# Swapping side chains on a minibinder for a ribosomal subunit interface protein

The target is the ribosomal subunit interface protein from the Parcubacteria group.

Target sequence: MKIIIKSTQIESSSALEDYIQIKLAPLSKLIGKIEEKFNPVLNVEVARSTKHHHKGEVYYVELTFILPRKTIRIEQYDNQIRSAIDKAKNRLKVALDNYKEKKITRRRPR

Starting minibinder: QSGTLIGFVNGVAIYYDGNNKYRFSARALAAALENEDDEELRAYLRTLAAFARERFRRYGEEEELRALEAAQ

Computed backbone of the complex, before any changes:
Amino acid sequence: MKIIIKSTQIESSSALEDYIQIKLAPLSKLIGKIEEKFNPVLNVEVARSTKHHHKGEVYYVELTFILPRKTIRIEQYDNQIRSAIDKAKNRLKVALDNYKEKKITRRRPR
Amino acid sequence: QSGTLIGFVNGVAIYYDGNNKYRFSARALAAALENEDDEELRAYLRTLAAFARERFRRYGEEEELRALEAAQ
């Protein structure tokens, strides 16, 4: 799994990039054979949004996971960037689990 | 603009462009799509190319967008 990070209106830092890598890299274990064959792209966009100016700063995280014939996209807002990443990761994990279960149920033993 | 090659994803080169960004070569994606015979890899590359087109459009990379579309 190749993690690609783009920051918009957030000062990029090694601490933020390290947090993203630590949090998301373990998801490669959920995709097993797909990881070996494709080394698939996980695109991460993090942004600081001023669209919620009435409530102060809001952060946006977009995860886009590229699979054969499928793109999984998770969009998450939060007042804290690390919380947005955590929530987005958990939602991506659920989506990957569902993707795996659909592939299993398609294989009828008989 | 040349970047530093940092790896391959199924034969598609990924470059570091000096702004701590990774990018896809439109020409490398187009070439990979034309030359790949494995249907699963082609399906993945089509999904990746669709994502790359969306990003090229989102961030105003019109030369890359045109290069990817013209290679079809």
């Amino acid at each position: 799994m190749k993690i690609i990070i783009k920051s918009t209106q957030i000062e990029s830092s090694s601490a933020l990039e390290d947090y993203i890598q630590i949090k998301l890299a373990p998801l490669s274990k959920l995709i097993g054979k797909i990881e070996e064959k494709f080394n698939p792209v996980l695109n991460v966009e993090v942004a600081r949004s001023t669209k919620h100016h009435h409530k102060g700063e809001v952060y946006y995280v977009e995860l886009t996971f590229i699979l054969p014939r499928k793109t999984i996209r998770i969009e998450q807002y939060d007042n804290q960037i690390r919380s947005a990443i955590d929530k987005a990761k958990n939602r991506l994990k659920v989506a990957l689990d569902n993707y795996k279960e659909k592939k299993i149920t398609r294989r009828r033993p008989r | 603009q040349s970047g530093t090659l940092i790896g391959f994803v199924n034969g598609v080169a990924i470059y570091y462009d000096g702004n701590n960004k990774y990018r896809f070569s439109a020409r490398a994606l187009a070439a990979a799509l034309e030359n790949e015979d494995d249907e699963e890899l082609r399906a993945y590359l089509r999904t990746l190319a669709a994502f790359a087109r969306e990003r090229f459009r989102r961030y105003g990379e019109e030369e890359e967008l045109r290069a990817l579309e013209a290679a079809q």

Every structure and binding effect described here comes from a prediction model, not a laboratory experiment.

## The binder's first strand and nearby loop

The first trial is I6V/N10F. Binder I6 has no lasting contact with the target, while N10, in a loop, rests against target F38 and hydrogen-bonds to its backbone. The pair seems favorable to predicted binding, and both swaps are carried forward.

V6 only grazes target N39, and F10 finds no steady partner. Elsewhere, binder E40 gains a salt bridge with target R69, while binder V9 and F24 lose some packing. These mixed changes don't clearly explain the gain.

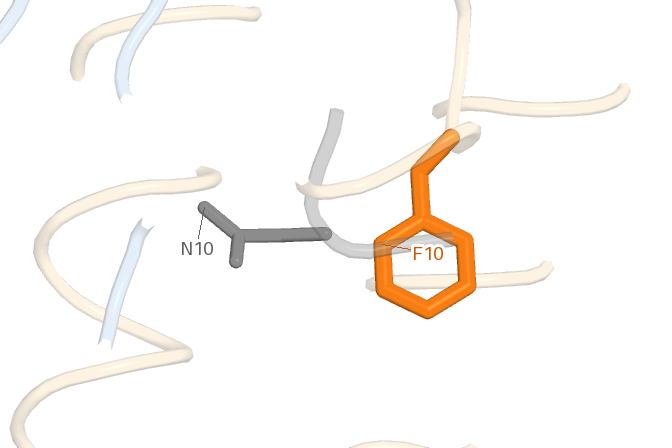
N10F, with the old side chain gray and the new one orange; target residues, blue in the close-ups, are too distant to appear here. Throughout, dashed lines are the polar contacts of just the one model drawn; the text counts only contacts that most of the models share.

Next, G7H adds a side chain at a first-strand glycine with no regular target contact. If tested, it is expected to come out about level with the best design so far. H7 leans on target K2 and binder F10 reaches target F38, but the extra contact apparently adds little. G7 stays.

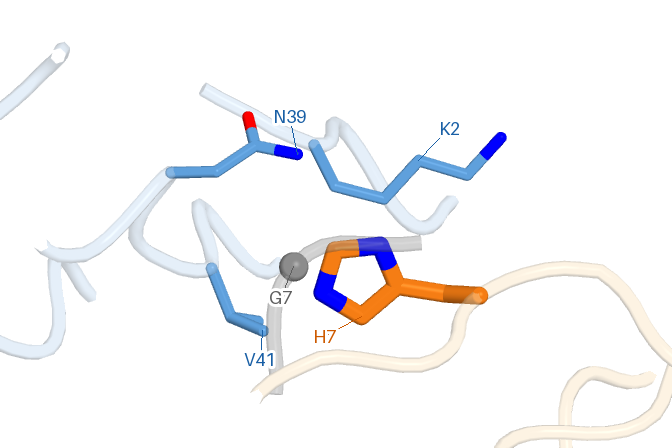
G7H beside target K2, N39 and V41.

## The second helix and the strand edges

G18P/R55Q changes a loop glycine that has no target partner and an arginine on the binder's second helix. R55 forms salt bridges with target E45 and E62, close to the like charge of target R73. The resulting binder is predicted to be on par with the best design so far, and neither swap is kept. P18 makes no contact, while Q55 hydrogen-bonds to target K6, perhaps offsetting part of the lost attraction.

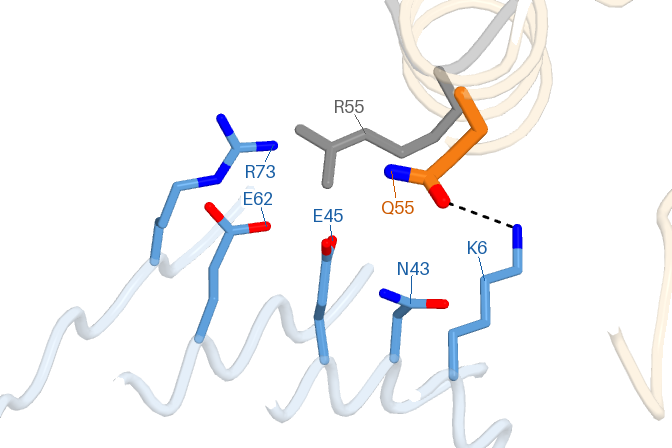
R55Q among target K6, N43, E45, E62 and R73.

V6W puts a large ring on the first strand, where valine only brushes target N39. The swap has essentially no effect on modelled binding. W6 lies against target F38 and N39, and binder F10 meets target N39 and V41. Covering more of this patch seems to earn little, so V6 remains.

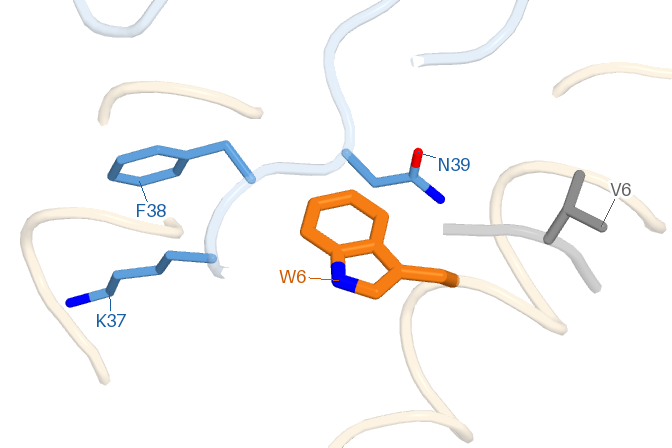
V6W next to target K37, F38 and N39.

N20Q lengthens a third-strand side chain that hydrogen-bonds to target S12 and E17. After this swap, the predicted affinity is higher, and Q20 joins the best design so far. The glutamine gives up both bonds and makes no stable replacement, so the contacts leave the improvement unexplained.

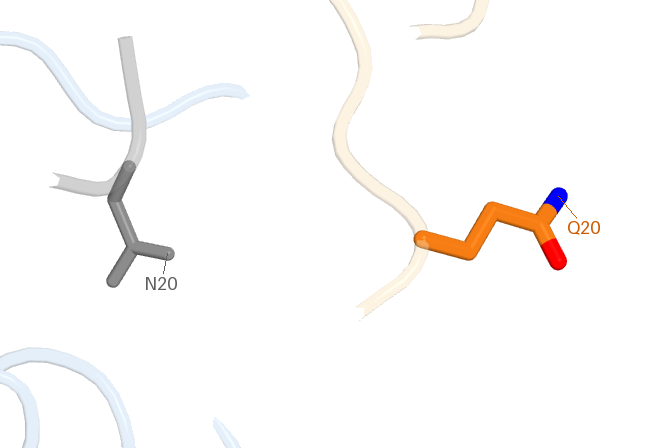
N20Q, with no target residue near enough to draw.

## Along the second helix and its neighbors

R23F/Y44R alters both the third strand and the second helix. Binder R23 just skims target I4. Y44 nestles among target F38, P40, I66, L67 and P68, and hydrogen-bonds to the backbone of target V41. What the pair does, basically, is sharply reduce predicted binding.

The model can no longer place the binder reliably, and the pair is dropped. A charge in the tyrosine's nonpolar pocket is a plausible cause, though this trial cannot separate the swaps.

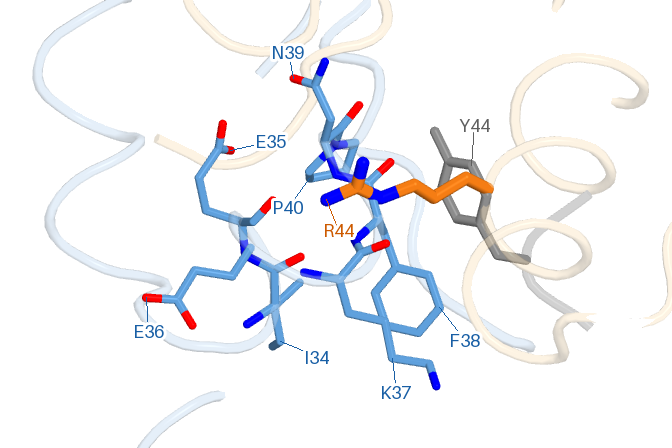
Y44R overlaid on the earlier pose, near target K37, F38, N39 and P40.

L48A trims a second-helix leucine that sits against target V41 and I66. Placed in the best design so far, it appears strongly unfavorable to computed binding. Alanine hardly reaches I66, and binder Y22 loses touch with target K2. The smaller side chain probably leaves a gap between hydrophobic surfaces, so L48 stays.

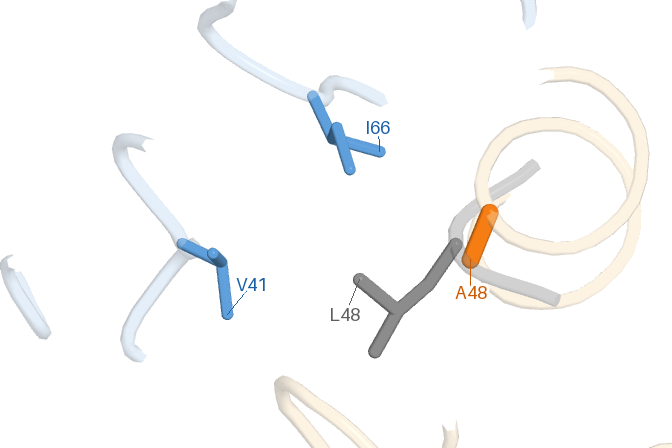
L48A facing target V41 and I66.

R55Q now comes alone, replacing the arginine that pairs with target E45 and E62. By the prediction, it should finish behind the best design so far. Q55 again hydrogen-bonds to target K6, and binder I14 picks up target K2.

A neutral amide may be an incomplete substitute for those salt bridges. The cost seems to depend on context, since the earlier, level result included G18P and lacked N20Q. R55 is retained.

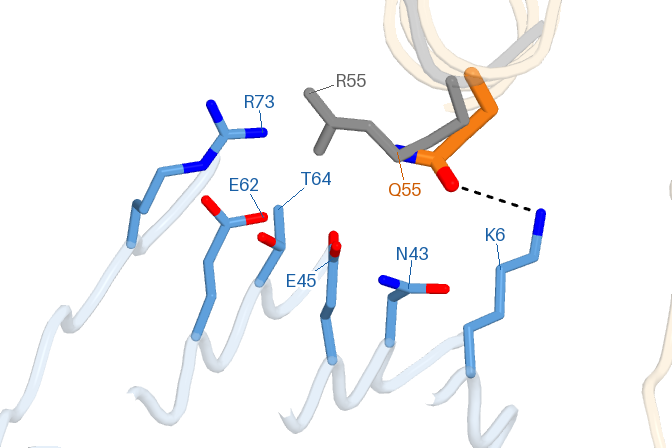
R55Q with target K6, E45, E62, T64 and R73.

E39D/F51S changes two positions on the same helix. Binder E39 lightly touches target R69, while F51 covers target N43, T64 and I66. This binder is predicted to be far looser than the best design so far and is set aside. No dependable bound arrangement emerges. Losing the broad ring from the target's strands is the likelier cause, although neither swap is tried alone.

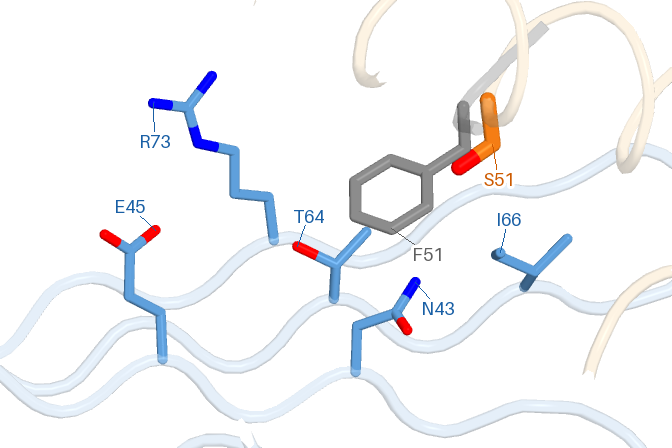
F51S opposite target N43, E45, T64, I66 and R73.

In F24V/T47N, the third-strand phenylalanine starts out against target I4. The helix threonine touches target I66 and hydrogen-bonds to the target backbone at L67 and R69. The pair greatly weakens modelled binding and is not kept.

V24 loses its hold on the target, N47 bonds to the backbone of target L67 and K70, and the binder shifts position. Binder Y22 and L41 also lose contacts, so the disturbance appears to spread beyond the swapped sites.

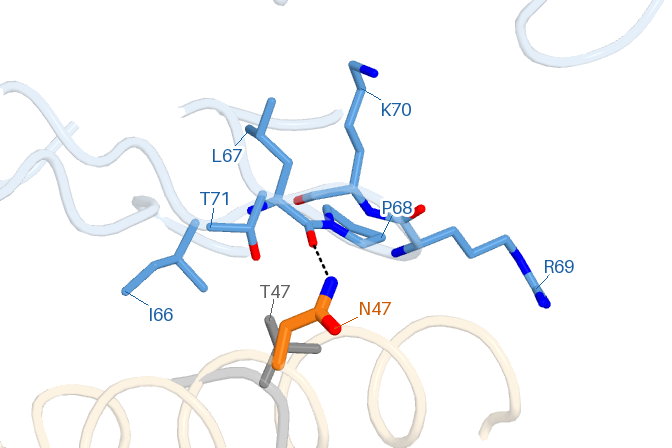
T47N along the target stretch from I66 to T71.

R58A shortens another second-helix arginine that bridges to target E45 and E62 near target R73. After the swap, the computed affinity is much lower, so R58 stays. Alanine has no steady partner, and binder Y22 slips off target K2. Attraction to the two glutamates presumably outweighs any repulsion from R73.

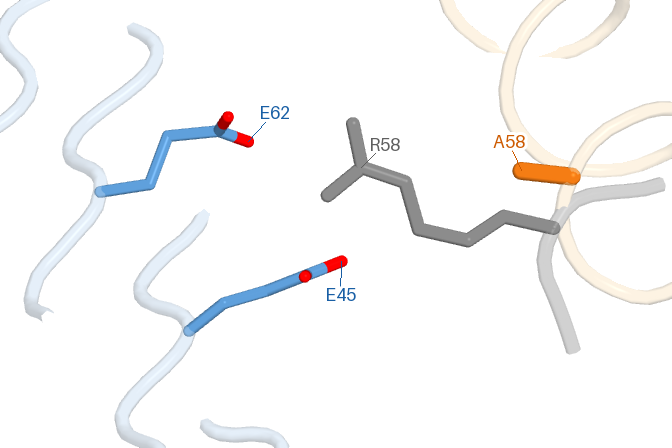
R58A across from target E45 and E62.

D38L/E40L replaces two acidic residues where a loop enters the second helix. Binder D38 forms a salt bridge with target K37, and E40 rests on target F38. In essence, the pair cuts predicted binding severely and is discarded. The model finds no trustworthy placement for it. Negative charge may matter beside this target lysine, but the two swaps' shares are unknown.

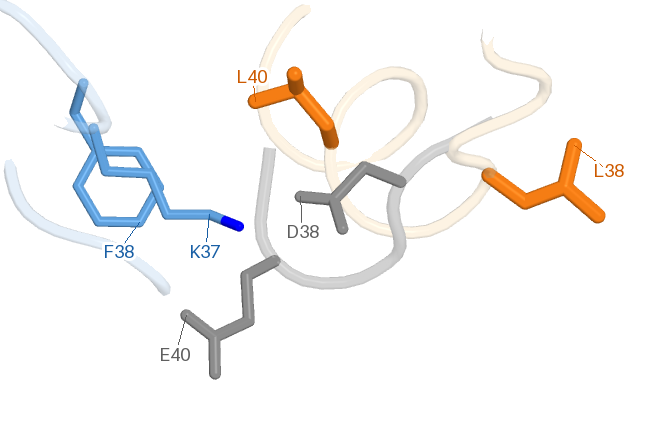
D38L/E40L overlaid on the earlier pose, beside target K37 and F38.

L48E puts a carboxylate where the binder's leucine meets target V41 and I66. It seems highly unfavorable to predicted binding, and the model cannot settle on a complex. Burying a charge against nonpolar side chains is usually costly. Together with L48A, this suggests that the position needs both bulk and hydrophobicity, and leucine remains.

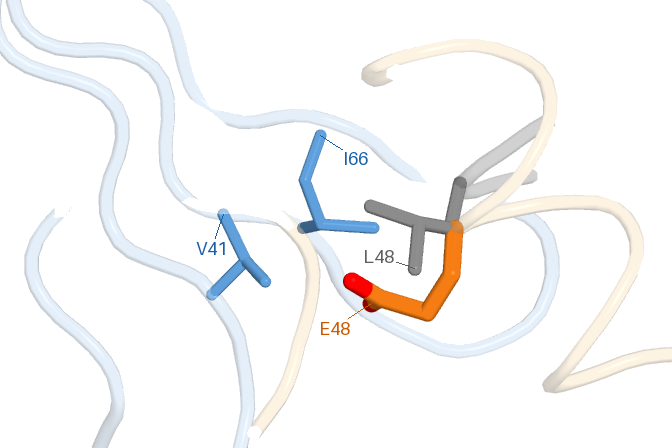
L48E overlaid on the earlier pose, with target V41 and I66.

T47E/Y59E adds two acids to the helix. Binder T47 holds the backbone of target L67 and R69, while Y59 lies against target K6 and E45 and hydrogen-bonds to the latter. If tested, the pair is expected to trail the best design so far, so it is left out.

E47 touches target R69 and K70 and bonds to target T71, and E59 forms a salt bridge with K6. These gains may not repay the lost backbone bonds and ring packing, especially as binder R55 also loses its bridge to target E62.

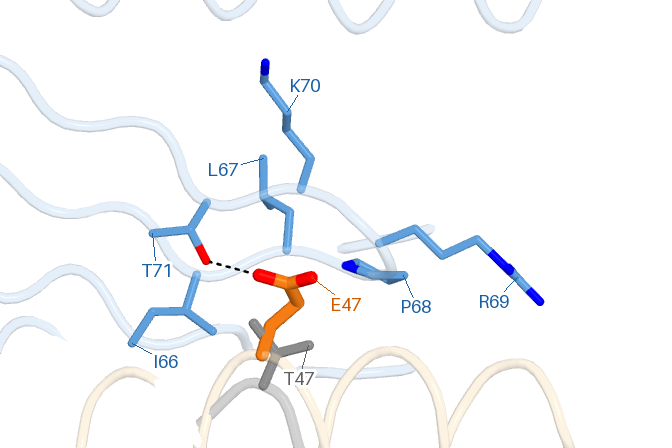
T47E near target I66, L67, P68, R69, K70 and T71.

Y44M offers a flexible, nonpolar side chain in place of the tyrosine that fills the pocket around target F38 and I66 and bonds to the backbone of target V41. The prediction is a much looser binder than the best design so far, and Y44 stays. Methionine touches the same pocket residues but lacks the hydrogen bond. The missing hydroxyl, the missing ring or both could be responsible.

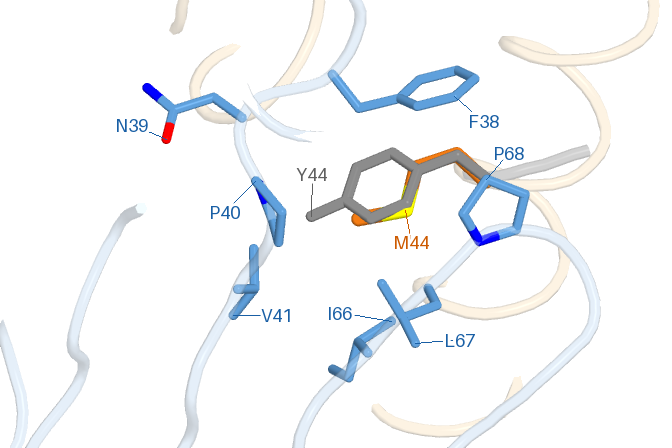
Y44M amid target F38, P40, V41, I66, L67 and P68.

## The strands and the middle of the helix

V9Q/K21R changes the binder's first and third strands. V9 makes only glancing contact with target K2 and N39, and K21 forms a salt bridge with target E17. The pair improves predicted binding, and both swaps are carried forward.

Q9 hydrogen-bonds to N39 and R21 keeps the bridge to E17, although binder E54 loses its bridge to target R73. The new polar contact may help, as may arginine's broader charged group, but neither swap can be credited alone.

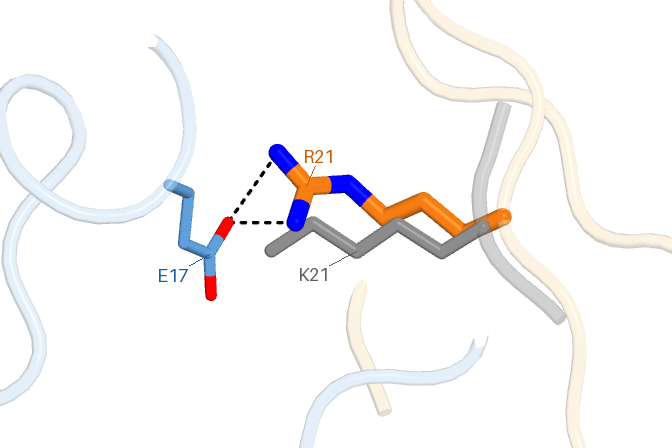
K21R beside target E17.

F24M/Y44F alters two aromatic residues. Binder F24 now rests on target I4 and V41, while Y44 occupies its pocket and bonds to the V41 backbone. After these swaps, the modelled affinity is far lower, and neither is kept.

M24 retains only I4, and binder V12 loses target K2. F44 preserves the pocket contacts without the hydrogen bond. As with Y44M, this points to the tyrosine's hydroxyl, though F24M may share the blame.

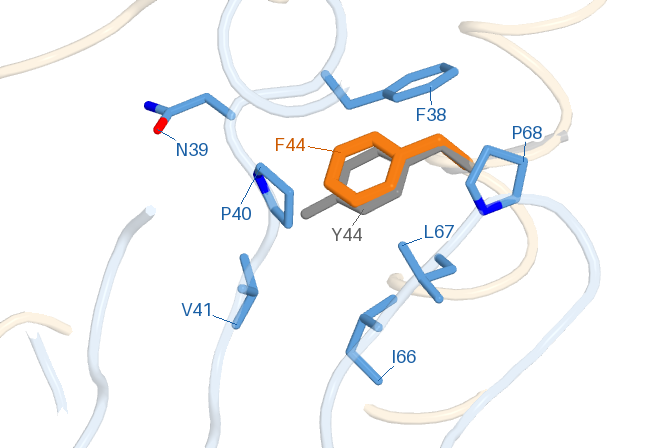
Y44F surrounded by target F38, P40, V41, I66, L67 and P68.

G7H returns in the updated design, where the glycine still has no lasting target contact. What it does here is reduce predicted binding by a wide margin, so G7 stays.

H7 finds no partner. Binder Y22, F24 and A43 lose their contacts with target K2, V41 and P68, respectively, although binder E54 regains target R73. This swap was neutral before N20Q and V9Q/K21R, so histidine may fit less easily in the new background.

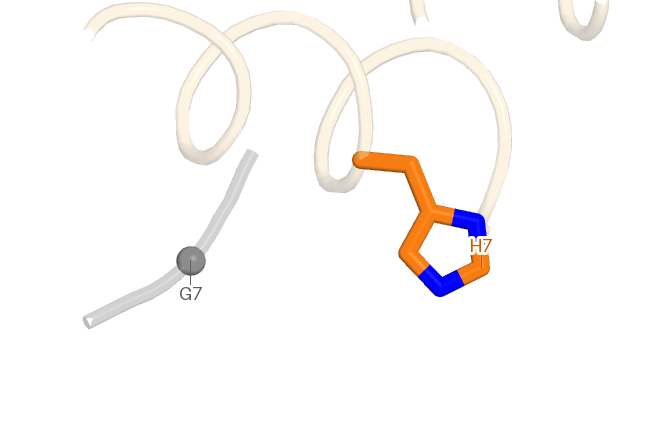
G7H, with no target residue within drawing range.

E34R/T47N reverses a charge on the first helix, at a position with no target partner, and replaces the threonine that touches target I66 and bonds to target L67 and R69. The pair seems inconsequential for predicted binding and is not adopted.

R34 stays out of contact, N47 keeps the backbone bond to L67, and binder E40 gains a bridge to target K37. Asparagine can apparently be tolerated here. That casts suspicion on F24V in the earlier F24V/T47N trial, though the backgrounds differ.

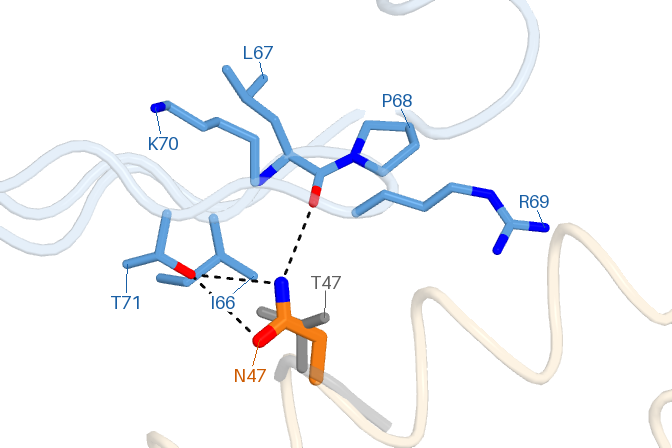
T47N alongside target residues I66 through T71.

## What the target asks of a binder

The overall best design carries I6V/V9Q/N10F/N20Q/K21R. It is predicted to bind far better than the starting design, with a confidently modelled interface.

Final sequence: QSGTLVGFQFGVAIYYDGNQRYRFSARALAAALENEDDEELRAYLRTLAAFARERFRRYGEEEELRALEAAQ

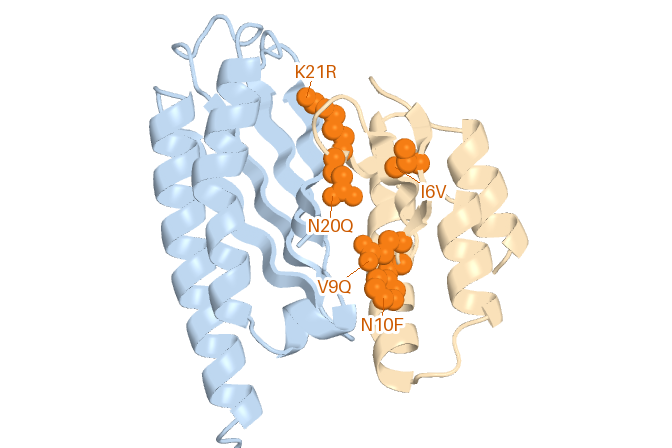
The final complex, with the target pale blue, the binder pale orange and side chains that differ from the start as orange spheres.

The predictions favor a binder whose second helix carries the interface. Position 44 does best as tyrosine, which both fills the pocket around target F38 and I66 and bonds to the target's V41 backbone. Position 48 calls for a bulky hydrophobic residue such as leucine. Arginine at 58, and less decisively at 55, suits target E45 and E62.

Paired swaps give more tentative support to aromatic rings at binder positions 24, 51 and 59, acids at 38 and 40, and a small, neutral hydrogen-bonding side chain at 47. The predicted gains all come from the strands and an adjoining loop, including the Q9 and R21 pair facing target N39 and E17, though contacts explain them only in part.

The predictions argue against shrinking or charging the hydrophobic center, removing the hydroxyl of binder Y44, or taking positive charge away from the target's glutamates. Extra bulk at binder positions 6 and 7 brings no predicted benefit, and a swap that looks harmless in one design needs checking again in the next.